User: How can an antibody grip a site where acidic side chains and exposed backbone lie beside a greasy helical patch? The target is an HU family DNA-binding protein from Balneolaceae.

Target: MNTDDLVDRLTENWDLSREECREMLDTIVQNMCDNLAQGNDFTIPELGTFGTHTREKHKSYNPHYEKYLMLPPKRVVDFDAAKNLEDYLKYLGIEDES

Starting antibody Fv: VH: QVQLVQSGAEVKKPGSSVKVSCKASGGSLLMSRISWVRQAPGQGLEWMGWIIQLLGKTNYAQKFQGRVIITADESSNTAYMELNSLKSEDTAVYYCAKVVITEEEDGGRPVRRQGVIWGQGTMVTVSS VL: DIVLTQTPLSLPVSLGDQASISCRSSQSLVNSDGKTYLHWYLQKPGQSPKLLIYKVSNRASGVPDRFSGSGSGTDFTLKISRVEAEDLGVYFCSQTGEDGRWTFGAGTKLELK

Computed backbone of the complex, before any changes:
Amino acid sequence: MNTDDLVDRLTENWDLSREECREMLDTIVQNMCDNLAQGNDFTIPELGTFGTHTREKHKSYNPHYEKYLMLPPKRVVDFDAAKNLEDYLKYLGIEDES
Amino acid sequence: QVQLVQSGAEVKKPGSSVKVSCKASGGSLLMSRISWVRQAPGQGLEWMGWIIQLLGKTNYAQKFQGRVIITADESSNTAYMELNSLKSEDTAVYYCAKVVITEEEDGGRPVRRQGVIWGQGTMVTVSS
Amino acid sequence: DIVLTQTPLSLPVSLGDQASISCRSSQSLVNSDGKTYLHWYLQKPGQSPKLLIYKVSNRASGVPDRFSGSGSGTDFTLKISRVEAEDLGVYFCSQTGEDGRWTFGAGTKLELK
């Protein structure tokens, strides 16, 4: 599903023009990004919570240089799924797949 | 299978306010656009405004701008329409409504059809 | 502002008749996405409106195929091929604007002769 497909679904569910739905989607995305950049969580009920944490500097093997390099700290995005989403996925009957 | 259930009939005096509730069951209002429409006795339908709770965004008909306040409460899954400075011409049935999409089959193929769920209506009578 | 003008305002019929109701818009109802947001509702006495036809010609869920919609631009028509007793009531055309505003026609009362 791409952005155009998502906007099409929004036009159906909200019964608004594509232009209005794109503006609203852009607003939602921008607010999510701004909150994450500020270190705030962003929770969507039924889906989960987006947040961030800082990954400390660490060693990682670089195949190009054939040695371990020390990588700098960076902020990493996290997602914590809502309970009812986890339960929904648990019961889909695909438990044997790897 | 969303259902919208509205608060009961009210009798009000001119100059007062009314707040009509619209409680959803079978689905969350958070992602919905809830519209409010009224109908004076023997008259047609008149759009008042809508709310999208997720965005905190409202849109009001010019006629009601400054007198209408549409809100929603996630914890109770309820939308509200408040109309202030009531006049006798505000006597009407007030409805909440929501567009829905259903998945059906047409000749064995899945199709998506639009519908609209309406609350049962709330009679508001403004008299002295 | 968009104005929807319905004709006739009252339509006396006998059961089994074909009925035709017109809705004319003061301006084109084609939105920026190329779709036409013109809809038809039936309201029976004491009931909430019920969607019959959305976006000109699409029947809503559970609506019999004796109901059909047509039109383009500013002129739209609802037809009932054979009127049944449950079809009596007031028919409204409506329009959804680009910002989600709803506009309604004044209504056409379908009633027995």

Model: It has to cover the nonpolar surface while finding partners for the polar groups it takes out of water. All structures here are computed rather than measured, as is every verdict on whether binding rises, falls or holds. Numbering runs sequentially along each chain, not by an antibody scheme.

User: Heavy-chain Arg33 hydrogen-bonds to the backbone of target Trp14 and Asp15, and light-chain Thr96 to Asp15. Does a variant with arginine 33 to tryptophan and threonine 96 to lysine outperform the starting design, our incumbent?

Model: No, it is predicted to underperform, with no reliable pose. Lost hydrogen bonds may be responsible, but the mutations cannot be separated.

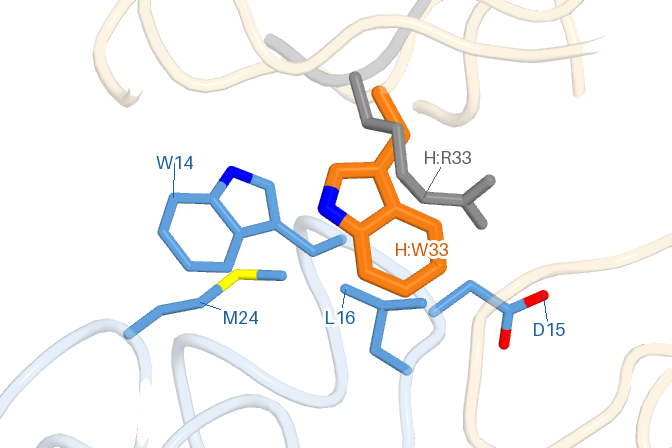
Heavy-chain arginine 33 to tryptophan is overlaid on the incumbent's pose, with the old side chain gray, the new orange, and target Trp14, Asp15 and Leu16 blue. These views use one predicted model apiece and draw its polar contacts as dashes; the discussion ignores those that don't recur across predictions.

User: Heavy-chain Ile52 and Lys57 both touch target Met24, and Ile52 also meets Trp14. Describe binding with isoleucine 52 to threonine and lysine 57 to tyrosine.

Model: Predicted binding is weaker than the incumbent's. The contacts are uncertain, though threonine may cover this greasy patch poorly.

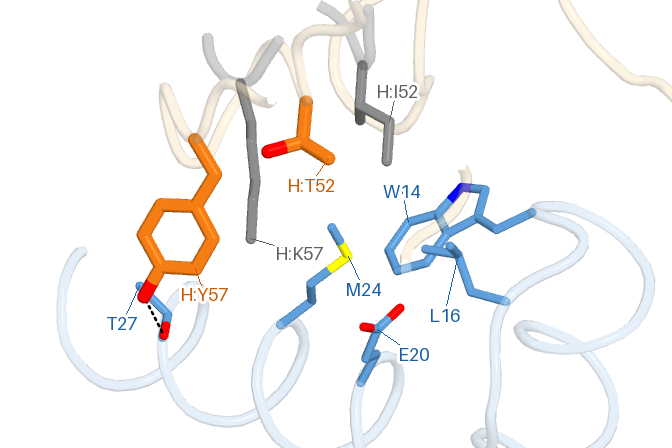
Heavy-chain isoleucine 52 to threonine and lysine 57 to tyrosine appear near target Trp14 and Met24.

User: Light-chain Asn31 and Arg101 make no consistent target contact. Would asparagine 31 to aspartate with arginine 101 to isoleucine hurt?

Model: Yes, it is predicted to hurt. No dependable pose emerges, and direct contacts do not explain the loss.

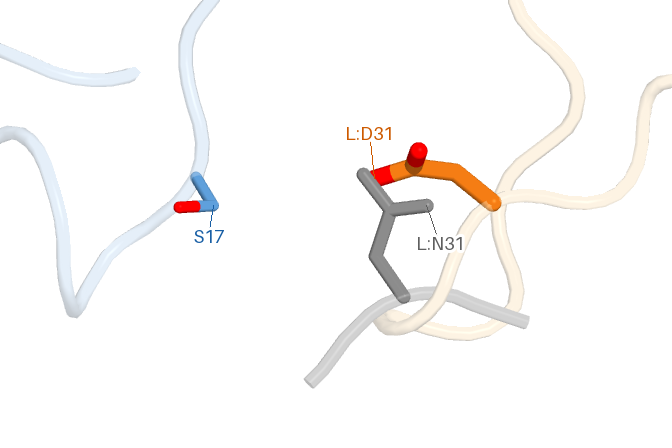
Light-chain asparagine 31 to aspartate appears beside target Ser17.

User: Heavy-chain Leu55 rests against target Met24 and Ile28, while light-chain Lys55 grazes Asp15. Is leucine 55 to phenylalanine with lysine 55 to glutamate an improvement or a liability?

Model: It is a predicted liability, with unresolved geometry. The ring might crowd the helix, or glutamate might repel Asp15.

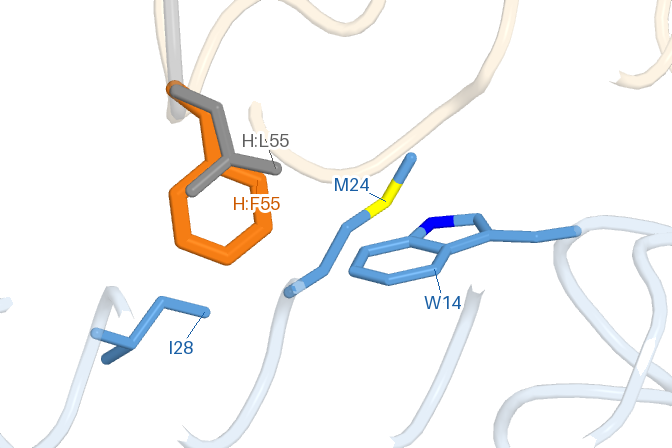
Heavy-chain leucine 55 to phenylalanine is overlaid on the incumbent's pose near target Met24 and Ile28.

User: Heavy-chain Ile52 contacts target Trp14 and Met24, and heavy-chain Val99 contacts Asp15. Does isoleucine 52 to proline with valine 99 to proline beat the incumbent?

Model: No, it is expected to fall short. Its placement is uncertain, and either proline could distort its loop.

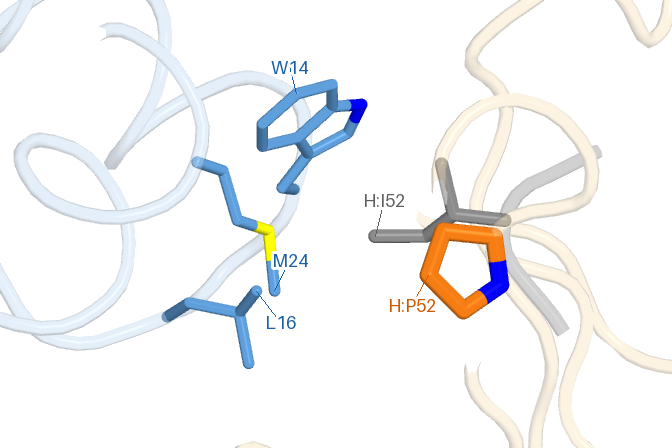
Heavy-chain isoleucine 52 to proline is overlaid on the incumbent's pose near target Trp14 and Met24.

User: Heavy-chain Arg33 also lies against target Leu16, which light-chain Gly100 only brushes. How does arginine 33 to proline with glycine 100 to lysine compare?

Model: Computed binding is weaker, without a trustworthy pose. Proline cannot donate arginine's hydrogen bonds, which may contribute.

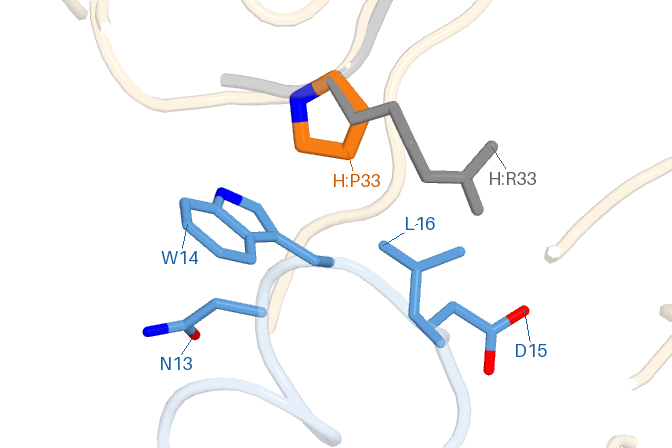
Heavy-chain arginine 33 to proline is overlaid on the incumbent's pose near target Trp14 and Asp15.

User: Would heavy-chain arginine 33 to lysine and arginine 112 to tyrosine hurt? Arg33 holds the target backbone, and Arg112 forms a salt bridge with target Glu12, close to Arg9.

Model: Yes, binding is predicted to suffer, and the pose is unclear. Tyrosine cannot keep the salt bridge, and lysine may miss arginine's hydrogen-bonding geometry despite sharing its charge.

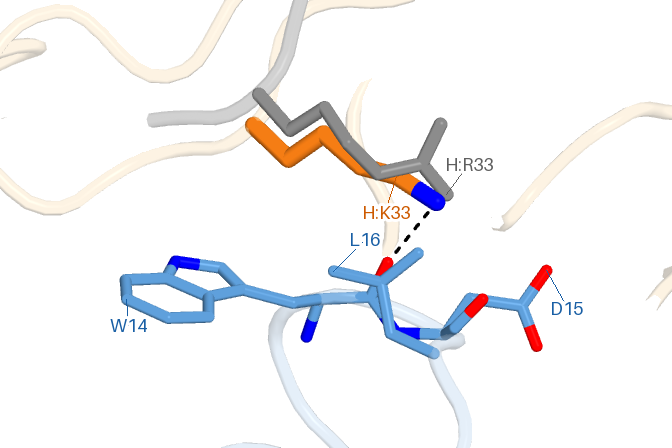
Heavy-chain arginine 33 to lysine appears with target Trp14, Asp15 and Leu16.

User: Heavy-chain Ile52 covers target Trp14 and Met24, and light-chain Lys55 skims Asp15. Does isoleucine 52 to valine with lysine 55 to asparagine help or hinder?

Model: It hinders modelled binding. No firm pose shows why, but less nonpolar bulk or less positive charge could matter.

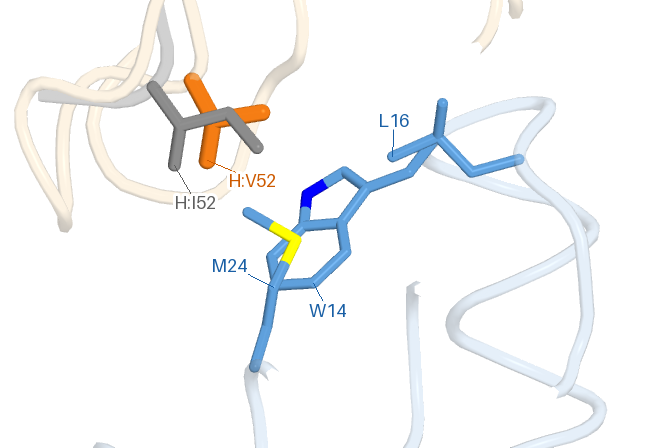
Heavy-chain isoleucine 52 to valine appears with target Trp14 and Met24.

User: Heavy-chain Ile101 leans on target Glu12 and Asn13, and light-chain Asp33 just reaches Arg18. Does isoleucine 101 to asparagine with aspartate 33 to glutamine outperform the incumbent?

Model: No, it is predicted to underperform. Its contacts are unresolved, though asparagine may pack less well than a branched hydrocarbon.

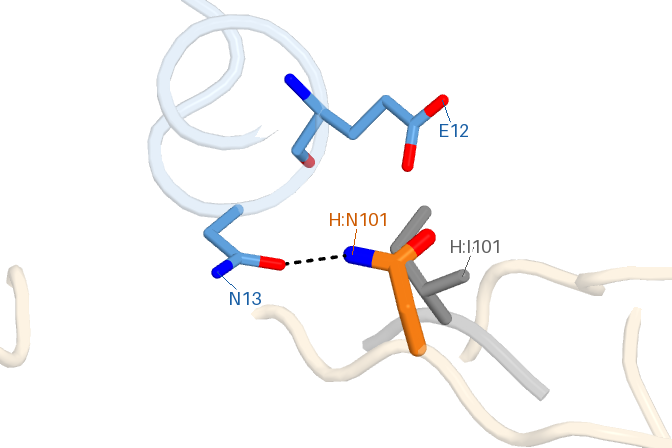
Heavy-chain isoleucine 101 to asparagine appears beside target Glu12 and Asn13.

User: Describe binding with light-chain threonine 96 to isoleucine alone, where threonine hydrogen-bonds to target Asp15.

Model: Predicted binding is tighter, and this variant becomes the incumbent. Isoleucine still touches Asp15 without the hydrogen bond, and heavy-chain Arg33 loses its bond to that residue's backbone. However, heavy-chain Trp50 and Val99 gain contacts with target Leu16 and Asn13 respectively, and light-chain Asp33 bonds to the backbone of target Arg18. A better overall fit seems to outweigh the lost bonds.

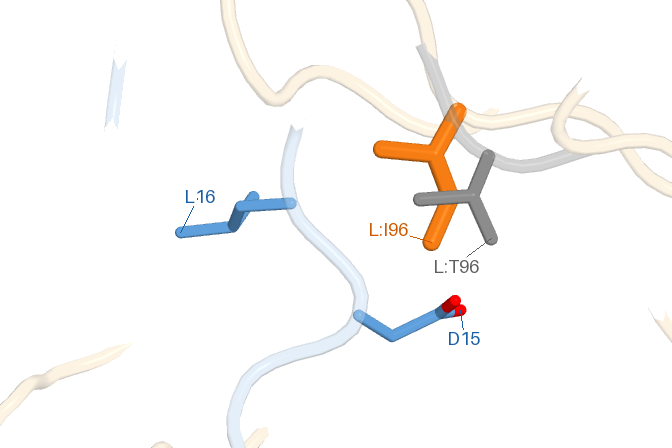
Light-chain threonine 96 to isoleucine appears beside target Asp15 and Leu16.

User: Heavy-chain Gln114 grazes target Glu12 and Asp15, as light-chain Gly100 does Leu16. Would glutamine 114 to methionine with glycine 100 to threonine hurt?

Model: No, it is predicted to help, and both mutations are kept. Met114 settles against target Asp15, and Thr100 against Leu16 and Glu20. Light-chain Ile96 picks up Leu16 as heavy-chain Trp50 lets go, while target Ser17 gains contact with light-chain Asp33 and a hydrogen bond with light-chain Glu98. Filling loose space around the target loop probably helps, though neither mutation can take sole credit.

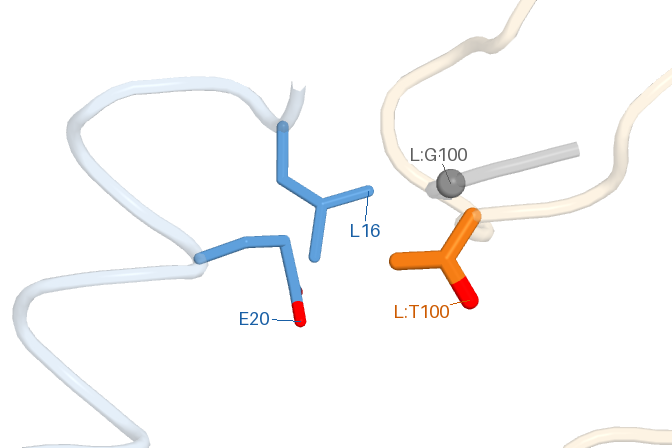
Light-chain glycine 100 to threonine appears beside target Leu16 and Glu20.

User: Light-chain Tyr37 touches target Thr11 and Asp15 through Ser17, and hydrogen-bonds to the Leu16 backbone. Is tyrosine 37 to phenylalanine an improvement or a liability?

Model: Neither: it is predicted to be about neutral, so tyrosine stays. The ring keeps its loop contacts, but the hydrogen bond, the Thr11 contact and both newly gained Ser17 interactions disappear. The ring apparently matters more than its hydroxyl.

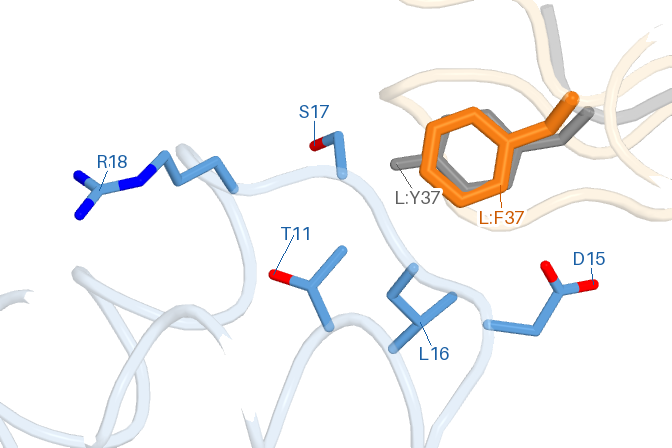
Light-chain tyrosine 37 to phenylalanine appears with target Asp15, Leu16 and Ser17.

User: Heavy-chain Ile101 meets target Glu12 and Asn13, and light-chain His39 hydrogen-bonds to Asp15. Does isoleucine 101 to valine with histidine 39 to glycine beat the incumbent?

Model: No, predicted binding is far weaker, with no credible pose. Glycine may leave the Asp15 carboxylate short of a partner, although this pair does not isolate that effect.

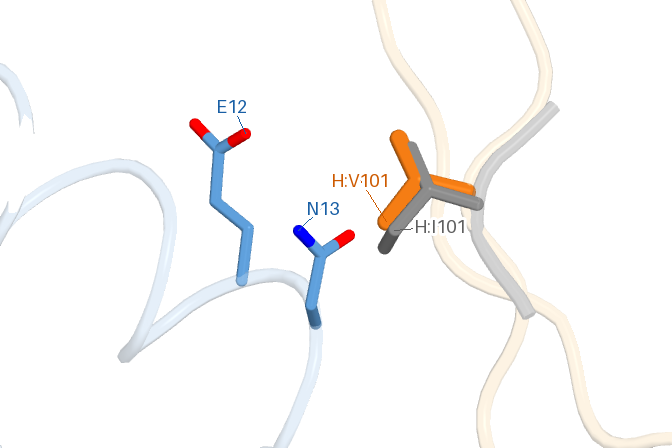
Heavy-chain isoleucine 101 to valine appears beside target Glu12 and Asn13.

User: How does heavy-chain isoleucine 101 to valine fare alongside heavy-chain leucine 55 to alanine? That leucine touches target Met24 and Ile28.

Model: Modelled binding is tighter, and both mutations join the incumbent. Val101 keeps target Glu12 and Asn13, Ala55 keeps only Ile28, and heavy-chain Leu54 now lies against both Ile28 and Phe42. Alanine may give its neighbour room to settle. Valine's presence here also points to losing light-chain His39 as the previous variant's likelier problem.

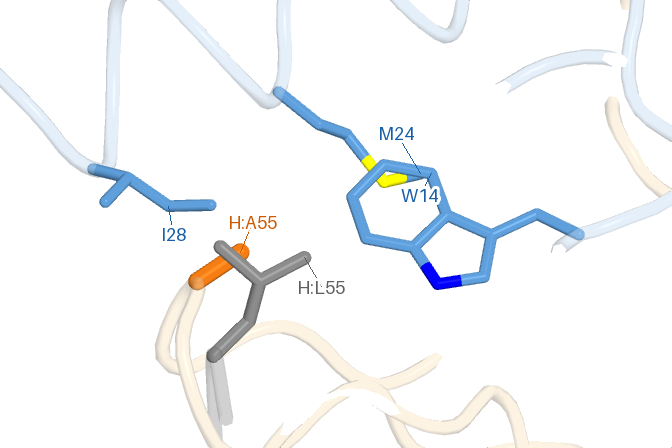
Heavy-chain leucine 55 to alanine appears with target Met24 and Ile28.

User: Heavy-chain Met114 contacts target Asp15, and light-chain Asn31 now contacts Ser17. Would methionine 114 to phenylalanine with asparagine 31 to aspartate hurt?

Model: Yes, it is expected to hurt. Both contacts persist, so they offer no explanation. The rigid ring may fit poorly, or added negative charge may be unwelcome near this acidic surface.

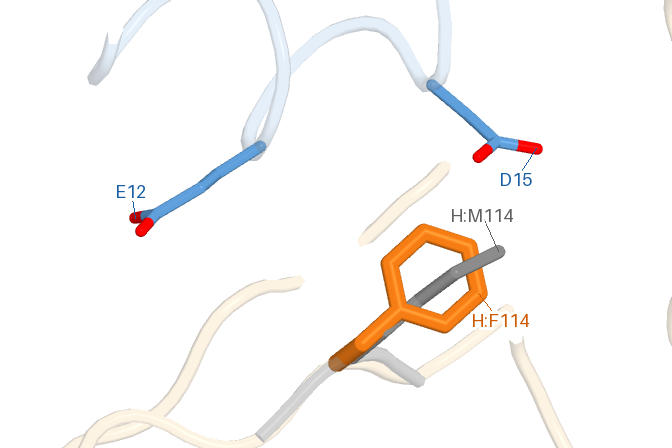
Heavy-chain methionine 114 to phenylalanine appears beside target Glu12 and Asp15.

User: Heavy-chain Leu30 touches target Pro45, and light-chain Glu98 hydrogen-bonds to target Ser17 near Glu19 and Glu20. Does leucine 30 to tryptophan with glutamate 98 to asparagine help or hinder?

Model: Neither: computed binding is about the same, and the incumbent stands. Both interactions survive, while light-chain Asn31 loses Ser17. Any relief of charge repulsion seems small or offset.

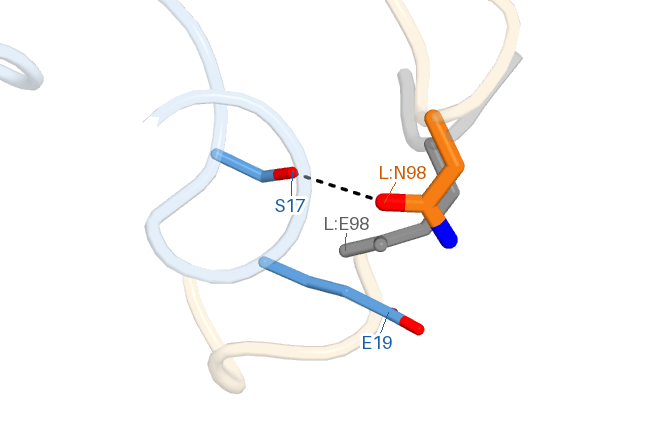
Light-chain glutamate 98 to asparagine appears beside target Ser17 and Glu19.

User: Which design comes out best?

Model: It combines heavy-chain Ala55, Val101 and Met114 with light-chain Ile96 and Thr100. It is predicted to bind far better than the start, with moderate confidence in its interface.

Final sequence: VH: QVQLVQSGAEVKKPGSSVKVSCKASGGSLLMSRISWVRQAPGQGLEWMGWIIQLAGKTNYAQKFQGRVIITADESSNTAYMELNSLKSEDTAVYYCAKVVVTEEEDGGRPVRRMGVIWGQGTMVTVSS VL: DIVLTQTPLSLPVSLGDQASISCRSSQSLVNSDGKTYLHWYLQKPGQSPKLLIYKVSNRASGVPDRFSGSGSGTDFTLKISRVEAEDLGVYFCSQIGEDTRWTFGAGTKLELK

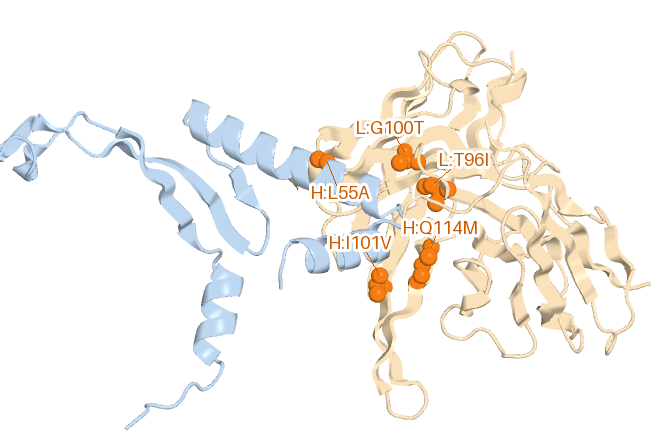
The final complex shows the target in pale blue and the binder in pale orange, with mutated side chains as orange spheres.

User: What does this target want from a binder?

Model: The predictions favor snug packing around the target loop from Asp15 to Ser17, using light-chain Ile96 and Thr100, an aromatic ring at light-chain 37, and flexible heavy-chain Met114. They also favor keeping polar partners: light-chain His39 for target Asp15, heavy-chain Arg33 for the Trp14 backbone, and heavy-chain Arg112 for Glu12.

On the helices, they favor aliphatic heavy-chain residues: Ile52 against target Trp14 and Met24, Leu54 and a small Ala55 against Ile28, and Val101 against Glu12 and Asn13.

They discourage stripping those polar partners, putting proline into the contact loops, shrinking heavy-chain 52, placing phenylalanine at heavy-chain 55 or 114, and adding acids at light-chain 31 or 55. These warnings come from paired mutations, so blame on any one position remains an inference.